# Recognition of EthD by a minibinder

The target was the bacterial ethyl tert-butyl ether degradation protein EthD.

Target sequence: MVKISILYPNSKGSRFDLSYYSQTHMPMAIDLLGTHTGFKGVSVEHGLGGATPGTEATYVAMCHYHFDAVESFMAAFTPHAAILQNDMQNYTDIEPVIQVNEVLISR

Starting binder sequence: QEITLDLTVYIEDFEDIEDLLEIAEEIAEEAVDEIEENGLDVDNLTIVFYYYEDGELKMGILFVWLRNGKKRIFYFIEGGKLKIRRIKR

Predicted starting complex, target first:
């Protein structure tokens, strides 16, 4: 089980349209990627703040795709890569940080 | 409606796997050059390269070229690594 994390760094002056991201982009991405049998789930998050009171979140928004393998994620993503990548300009000018994780515990 | 050209390349038993990413990038750039030089009506290009060794998928490389000129490469190596880099050419 792997988790593909897509993280949007919170930076001064950057644009991130949370409404479009959560109501248009991510629902489309889930519909497109969720057709692959290796798709196991996704979470979409808005950064609320840092660990120290009064500090901003490191990431303004993020999502985490759960797949049975990295190969499954790539197979699901590849046919839709152009559509999904082109859609980013509709909600952000932020270059996301992407990380692949092995899921050690999930409940 | 946007037109996307999708290509798949299968590579087997290649000796210098560390060079595969560079080779894939060169092939992809040549394809973009041909699209632009010949004025083809293509808005986006995706090329996926699958490298196999002994029938097992060892590496996958996805190249994406978008209408706005943006180019990105996504790749993985057996063992769960996925890397993304932006081509700045």
């Amino acid at each position: 089980m792997v988790k593909i994390s897509i993280l949007y760094p919170n930076s001064k002056g950057s644009r991130f349209d949370l409404s479009y991201y959560s109501q248009t982009h991510m629902p489309m991405a889930i519909d497109l990627l969720g057709t692959h049998t290796g798709f196991k789930g996704v979470s979409v998050e808005h950064g609320l703040g840092g660990a120290t009171p009064g500090t901003e979140a490191t990431y303004v928004a993020m999502c985490h795709y759960h797949f049975d393998a990295v190969e499954s994620f790539m197979a699901a993503f590849t046919p839709h890569a152009a559509i999904l990548q082109n859609d980013m300009q509709n909600y952000t000018d932020i270059e996301p940080v992407i990380q692949v994780n092995e899921v050690l515990i999930s409940r | 409606q946007e037109i996307t050209l999708d290509l798949t390349v299968y590579i087997e038993d290649f000796e210098d796997i560390e060079d595969l990413l560079e080779i894939a990038e060169e092939i992809a750039e040549e394809a973009v050059d041909e699209i632009e030089e010949n004025g083809l009506d293509v808005d986006n290009l995706t090329i996926v390269f699958y490298y196999y060794e002994d029938g097992e998928l060892k590496m996958g490389i996805l190249f994406v070229w978008l209408r706005n000129g943006k180019k990105r490469i996504f790749y993985f190596i057996e063992g769960g690594k996925l890397k993304i880099r932006r081509i700045k050419r």

The effect of each sequence change, like every structure described, was inferred by computation rather than measured.

## The sheet facing the target's helices

The first candidate carried N44Y/L62K/R86G and was predicted to bind less readily than the starting design, which remained the incumbent. Binder N44 had hydrogen-bonded to target N86, L62 had rested on target F77 and T78, and R86 had formed a salt bridge with target E95. The candidate could not be placed reliably. Burying a charged lysine may have been costly, but no change was tested alone.

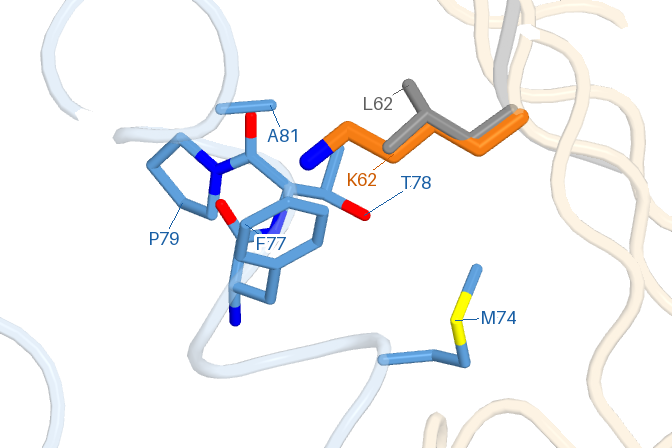
L62K overlaid on the earlier pose near target M74, F77, T78, P79 and A81, with the old side chain gray, the new one orange and target residues blue. Throughout, dashed lines are the polar contacts of just the one model drawn; the description keeps to bonds found in a majority of the models.

Predicted binding with F76W/I77T/K81Q/I87L improved, and this candidate became the incumbent. Binder F76 had lain against target E71 and M74. The tryptophan kept only M74, while the new threonine grazed E71. Binder positions 81 and 87 made no steady contact before or after, so the contacts offered little explanation for the gain.

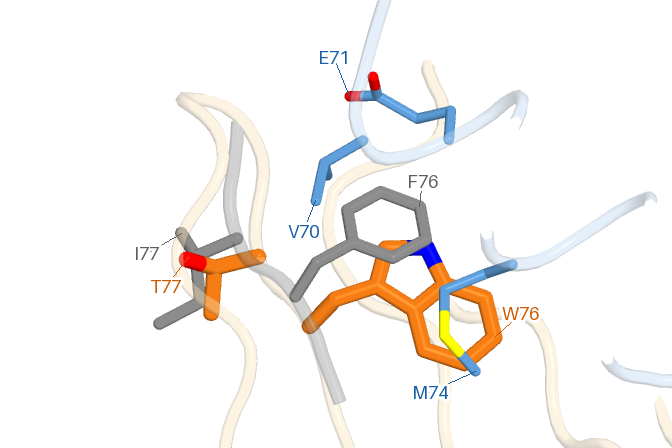
F76W and I77T beside target V70, E71 and M74.

Relative to the incumbent, modelled binding deteriorated with W76V, which was dropped. The valine still met target M74 and added V70, and binder M59 also reached target M74, but binder L82 lost target V100. The large aromatic ring may have supported the surrounding packing better than a small branched side chain.

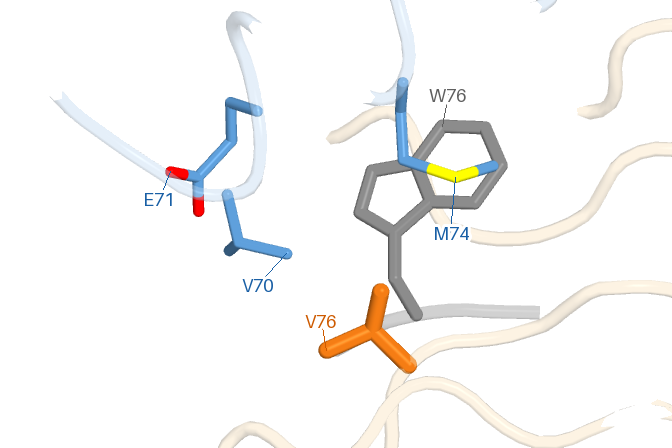
W76V beside target V70, E71 and M74.

Placed in the incumbent, L62D/L66M/L82F seemed highly unfavorable to predicted binding and was discarded. Binder L62 had covered target F77 and T78, L66 had met target A82, Q85 and N86, and L82 had sat by target F73. No dependable complex emerged. A carboxylate is expensive to strip of water, making the aspartate a plausible cause, though the bulkier phenylalanine could also have interfered.

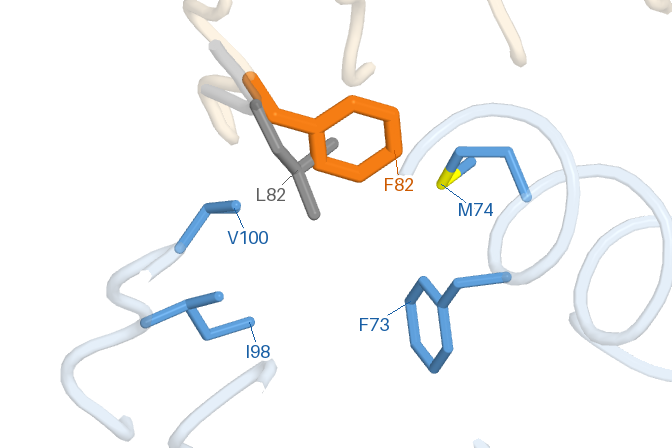
L82F overlaid on the earlier pose, with target F73, M74, I98 and V100.

## The polar edge around target Q85 and N86

K71S/R72W/L87I strongly disfavored computed binding, and the incumbent stood. Of these binder residues, only R72 had steadily engaged the target, through a hydrogen bond to Q85 and a salt bridge to E95. Tryptophan brings bulk without the charge, but with the candidate's placement uncertain, neither property could be singled out.

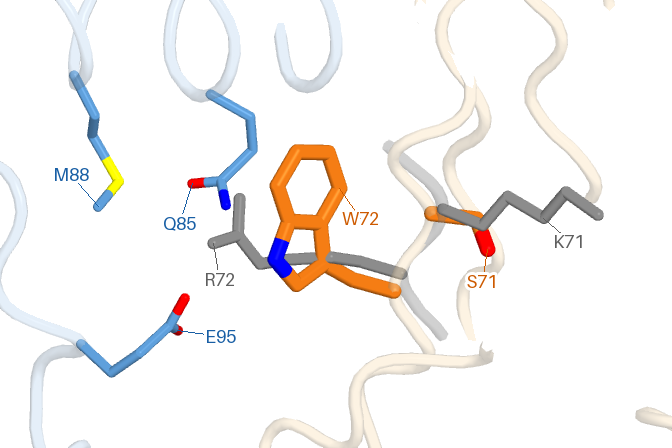
R72W and K71S near target Q85, M88 and E95.

With G69Q, the binder was predicted to bind far more readily, and the change was kept. The loop glycine had made no lasting contact, whereas glutamine hydrogen-bonded to target N86, including its backbone, and leaned on target Q89. The whole binder shifted: its E2 gained a hydrogen bond to target N86, and its M59 settled on target M74 and A75. Meanwhile binder N44 left target A82, and binder R72 lost both of its polar links. An amide can both donate and accept hydrogen bonds, which probably suited this amide-rich edge, although the new seating may have contributed too.

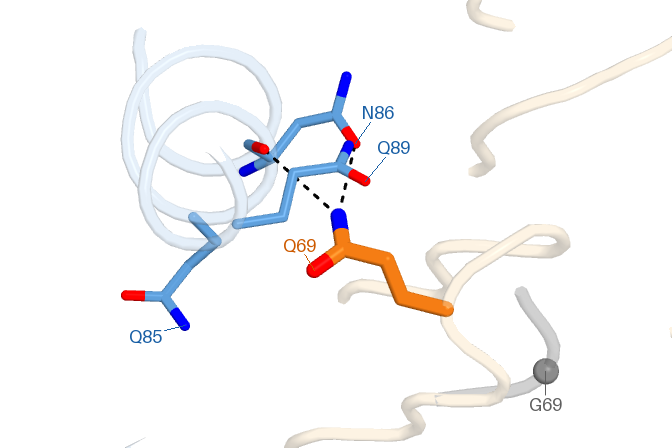
G69Q with target Q85, N86 and Q89, the old binder overlaid on the new pose.

## The nonpolar surface around target F73, M74 and F77

Expected binding with E2Q/L66M/L82I held about level, so the incumbent stayed. Binder L82 had by now rested only on target F73, whereas isoleucine also reached target I4, V70, M74 and V100. However, binder Q2 only brushed target N86, M66 lacked the leucine's contact with target A82, and contacts elsewhere came and went. Gains and losses may have cancelled.

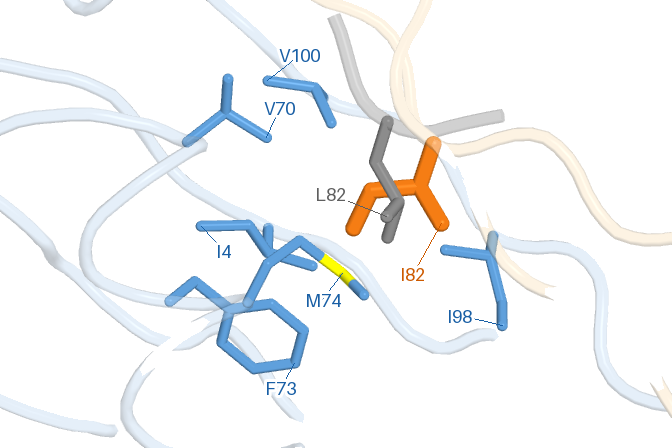
L82I among target I4, V70, F73, M74, I98 and V100.

Against the incumbent, predicted binding deteriorated sharply with V64D/Q81W/L82V, which was rejected. Binder V64 had lain at the fringe of target A81 and A82, Q81 had skimmed target V70, and L82 had met target F73. No credible arrangement was found. The two alanines offer nothing to offset an aspartate's charge, which was one possible cause alongside the size changes at the other positions.

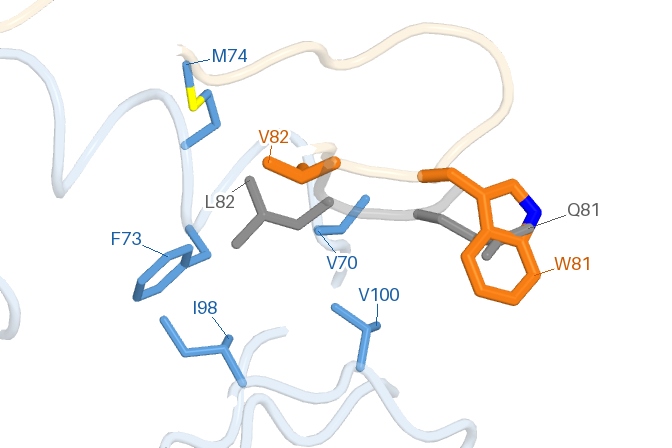
L82V and Q81W overlaid on the earlier pose, with target V70, F73, M74, I98 and V100.

E36L/M59I/Y75F appeared favorable to modelled binding and was carried forward. Binder I59 retained the methionine's contacts with target M74, A75 and T78. Binder F75 stayed against target M74, F77 and Q85, giving up the tyrosine's hydrogen bond to Q85, which was apparently dispensable. Position 36, in the binder's helix, had no steady partner on the target. No new contact accounted for the improvement.

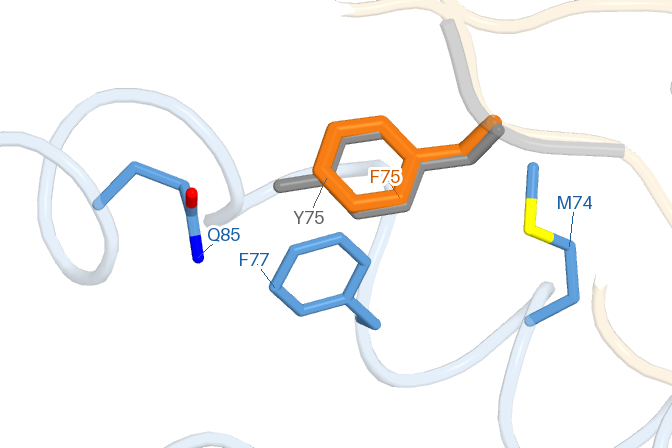
Y75F against target M74, F77 and Q85.

Within the binding region, T77I had an essentially neutral influence on predicted binding and was not adopted. The threonine had touched target V70 and M74, and isoleucine added E71. Both side chains branch close to the backbone, and that shared shape may have mattered more than the hydroxyl.

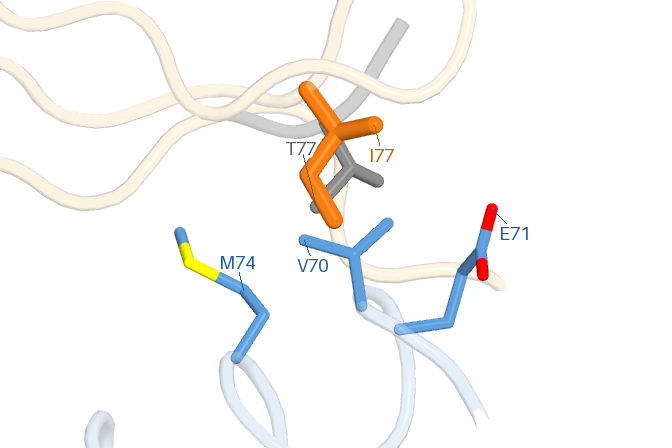
T77I beside target V70, E71 and M74.

Bearing T4F/N44M/L82H, the binder was expected to bind far less readily, and the incumbent remained. Binder T4 and N44 had only grazed target A82 and N86, respectively, while L82 had lain on target F73. The candidate had no well-defined position. Polar histidine may have been a poor match for that greasy patch, or the large ring at binder position 4 may have crowded the interface.

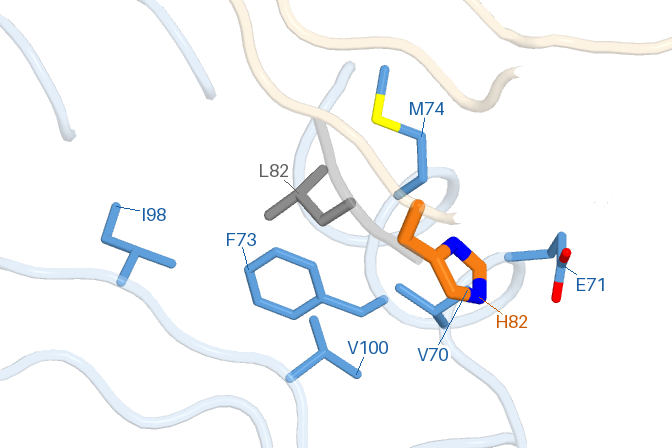
L82H overlaid on the earlier pose, with target V70, E71, F73, M74, I98 and V100.

Computed binding with L62F/G80A/R86M worsened greatly, and the changes were set aside. Binder L62 had fitted against target M74, F77 and T78, and G80 had passed close to target V70, E71 and V100, so both sites may have lacked room for more atoms. Methionine also could not replace the salt bridge from binder R86 to target E95. Without a trustworthy complex, these explanations stayed tentative.

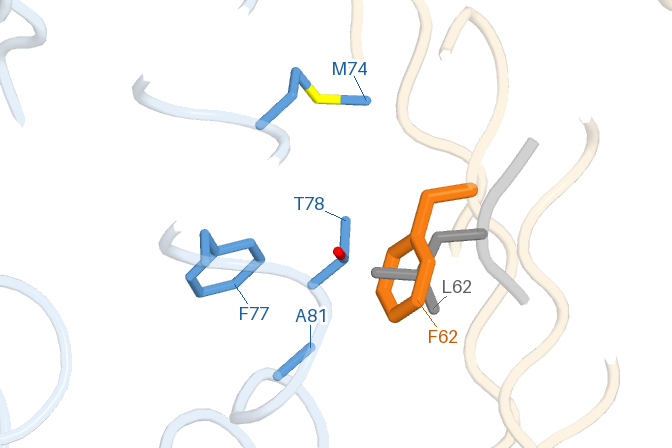
L62F with target M74, F77, T78 and A81.

## The binder's loops and supporting strands

Compared with the incumbent, predicted binding fell steeply for E2D/Q69E/F75R/G80S, which was not kept. Binder E2 and Q69 had hydrogen-bonded to target N86, F75 had covered target M74, F77 and Q85, and G80 had made only glancing contacts. The candidate's placement was unresolved. Putting a charged arginine on a largely nonpolar surface was a likely liability, as was removing the hydrogen-bond donor from the side chain at binder position 69.

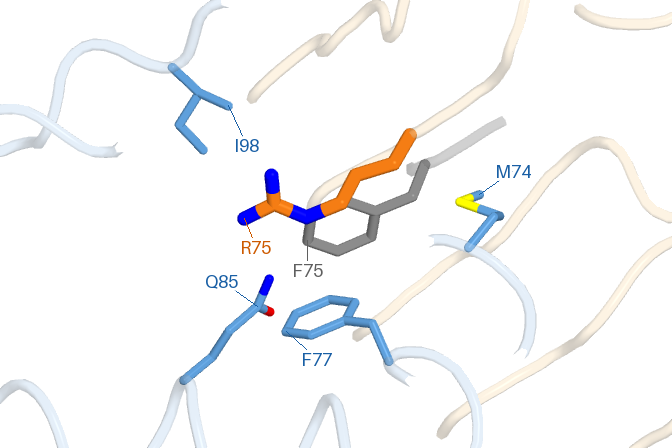
F75R with target M74, F77, Q85 and I98.

On its own, V9A seemed unfavorable to computed binding, and the valine was retained. Neither side chain made steady contact with the target, yet binder V48 lost target T78, and binder I59 lost target A75 and T78. The valine probably helped brace the sheet that presented those residues.

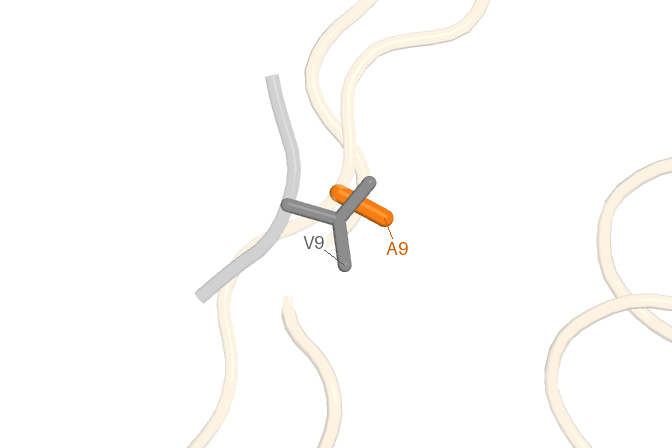
V9A in the binder, with no target residue close enough to be drawn.

At the interface, I59L/Q69N/L82I/I84M had little net influence on predicted binding, leaving the incumbent in place. Binder L59 kept only target M74, and the shorter N69 lost the glutamine's hydrogen bonds to target N86. In return, binder I82 spread across target I4, V70, F73, M74, I98 and V100, while binder N44 and Q81 hydrogen-bonded to target N86 and the V100 backbone, respectively. Binder M84 preserved the contact with target I98. The new interactions may have compensated for those lost.

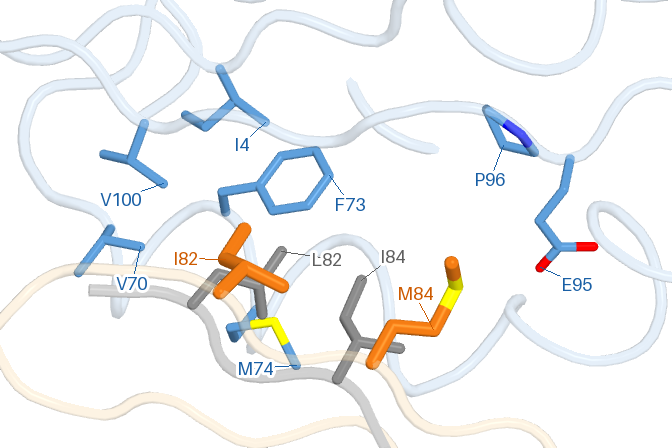
L82I and I84M with target I4, V70, F73, M74, E95, P96 and V100.

With E2D alone, the binder was predicted to bind much as before, and the incumbent was unchanged. The shorter carboxylate still hydrogen-bonded to target N86. This suggested that the earlier steep loss involving E2D owed more to the changes that accompanied it.

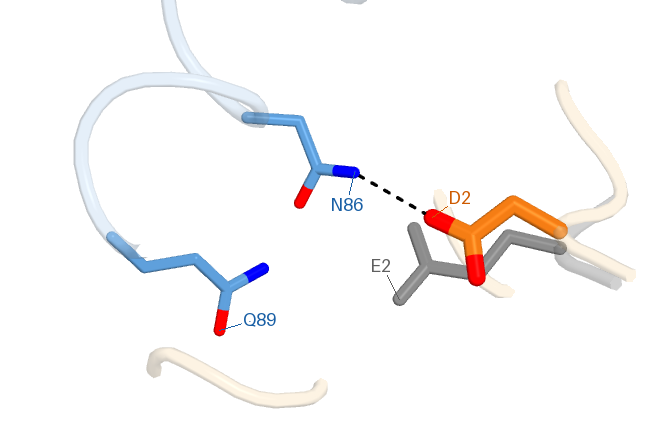
E2D near target N86 and Q89.

Modelled binding with E2A/Q69K/Q81V/I84Y worsened greatly, and the candidate was rejected. Binder positions 2 and 69 both lost their hydrogen bonds to target N86, with the lysine bonding to target Q89 instead, and binder R86 no longer lay against target E95. Binder V81 gained target V100, and Y84 added a hydrogen bond to the backbone of target P96. These additions apparently could not make up for releasing N86, though no single change was isolated.

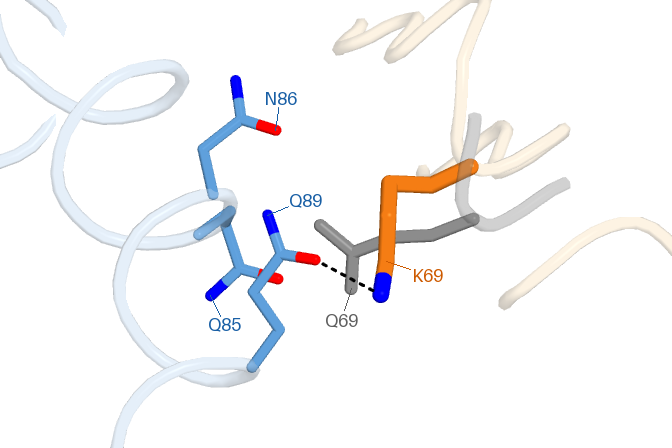
Q69K beside target Q85, N86 and Q89.

## The interface as a whole

The best design combined F76W/I77T/K81Q/I87L, G69Q and E36L/M59I/Y75F, and was predicted to bind far better than the start.

Final binder sequence: QEITLDLTVYIEDFEDIEDLLEIAEEIAEEAVDEILENGLDVDNLTIVFYYYEDGELKIGILFVWLRNQKKRIFFWTEGGQLKIRRLKR

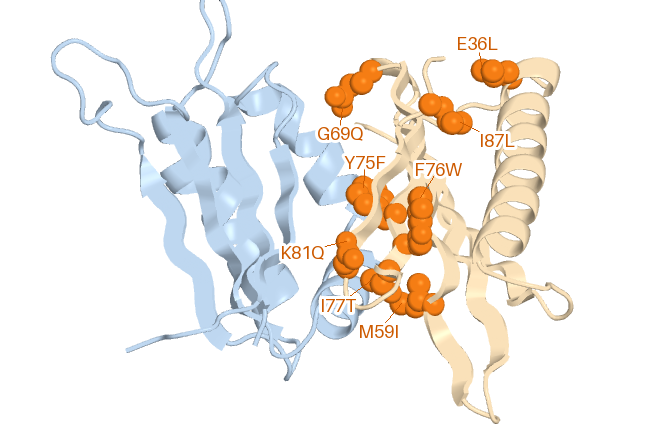
The final complex, with the target pale blue, the binder pale orange and the side chains that differ from the start as orange spheres.

The predictions favored a largely nonpolar sheet laid across the target's helices. Binder V48, I59, L62 and the aromatic F75 together covered target M74, A75, F77 and T78, flanked by binder T46, V64 and L66 over target A82, Q85 and N86. Threonine or isoleucine served at binder position 77. Leucine suited position 82 by target F73, with isoleucine tolerated in combination, and binder I84 covered target I98.

At the polar edge, the predictions favored hydrogen bonds to target N86, above all from glutamine at binder position 69, supported by either acidic residue at position 2. Binder R86 supplied a positive partner for target E95. Shrinking binder V9 or W76 was unfavorable, even though neither was among the final interface contacts. On the weaker evidence of combined changes, the predictions also favored avoiding charges at binder positions 62, 64, 69 and 75, rings at 62 and 82, and loss of the arginine at 86.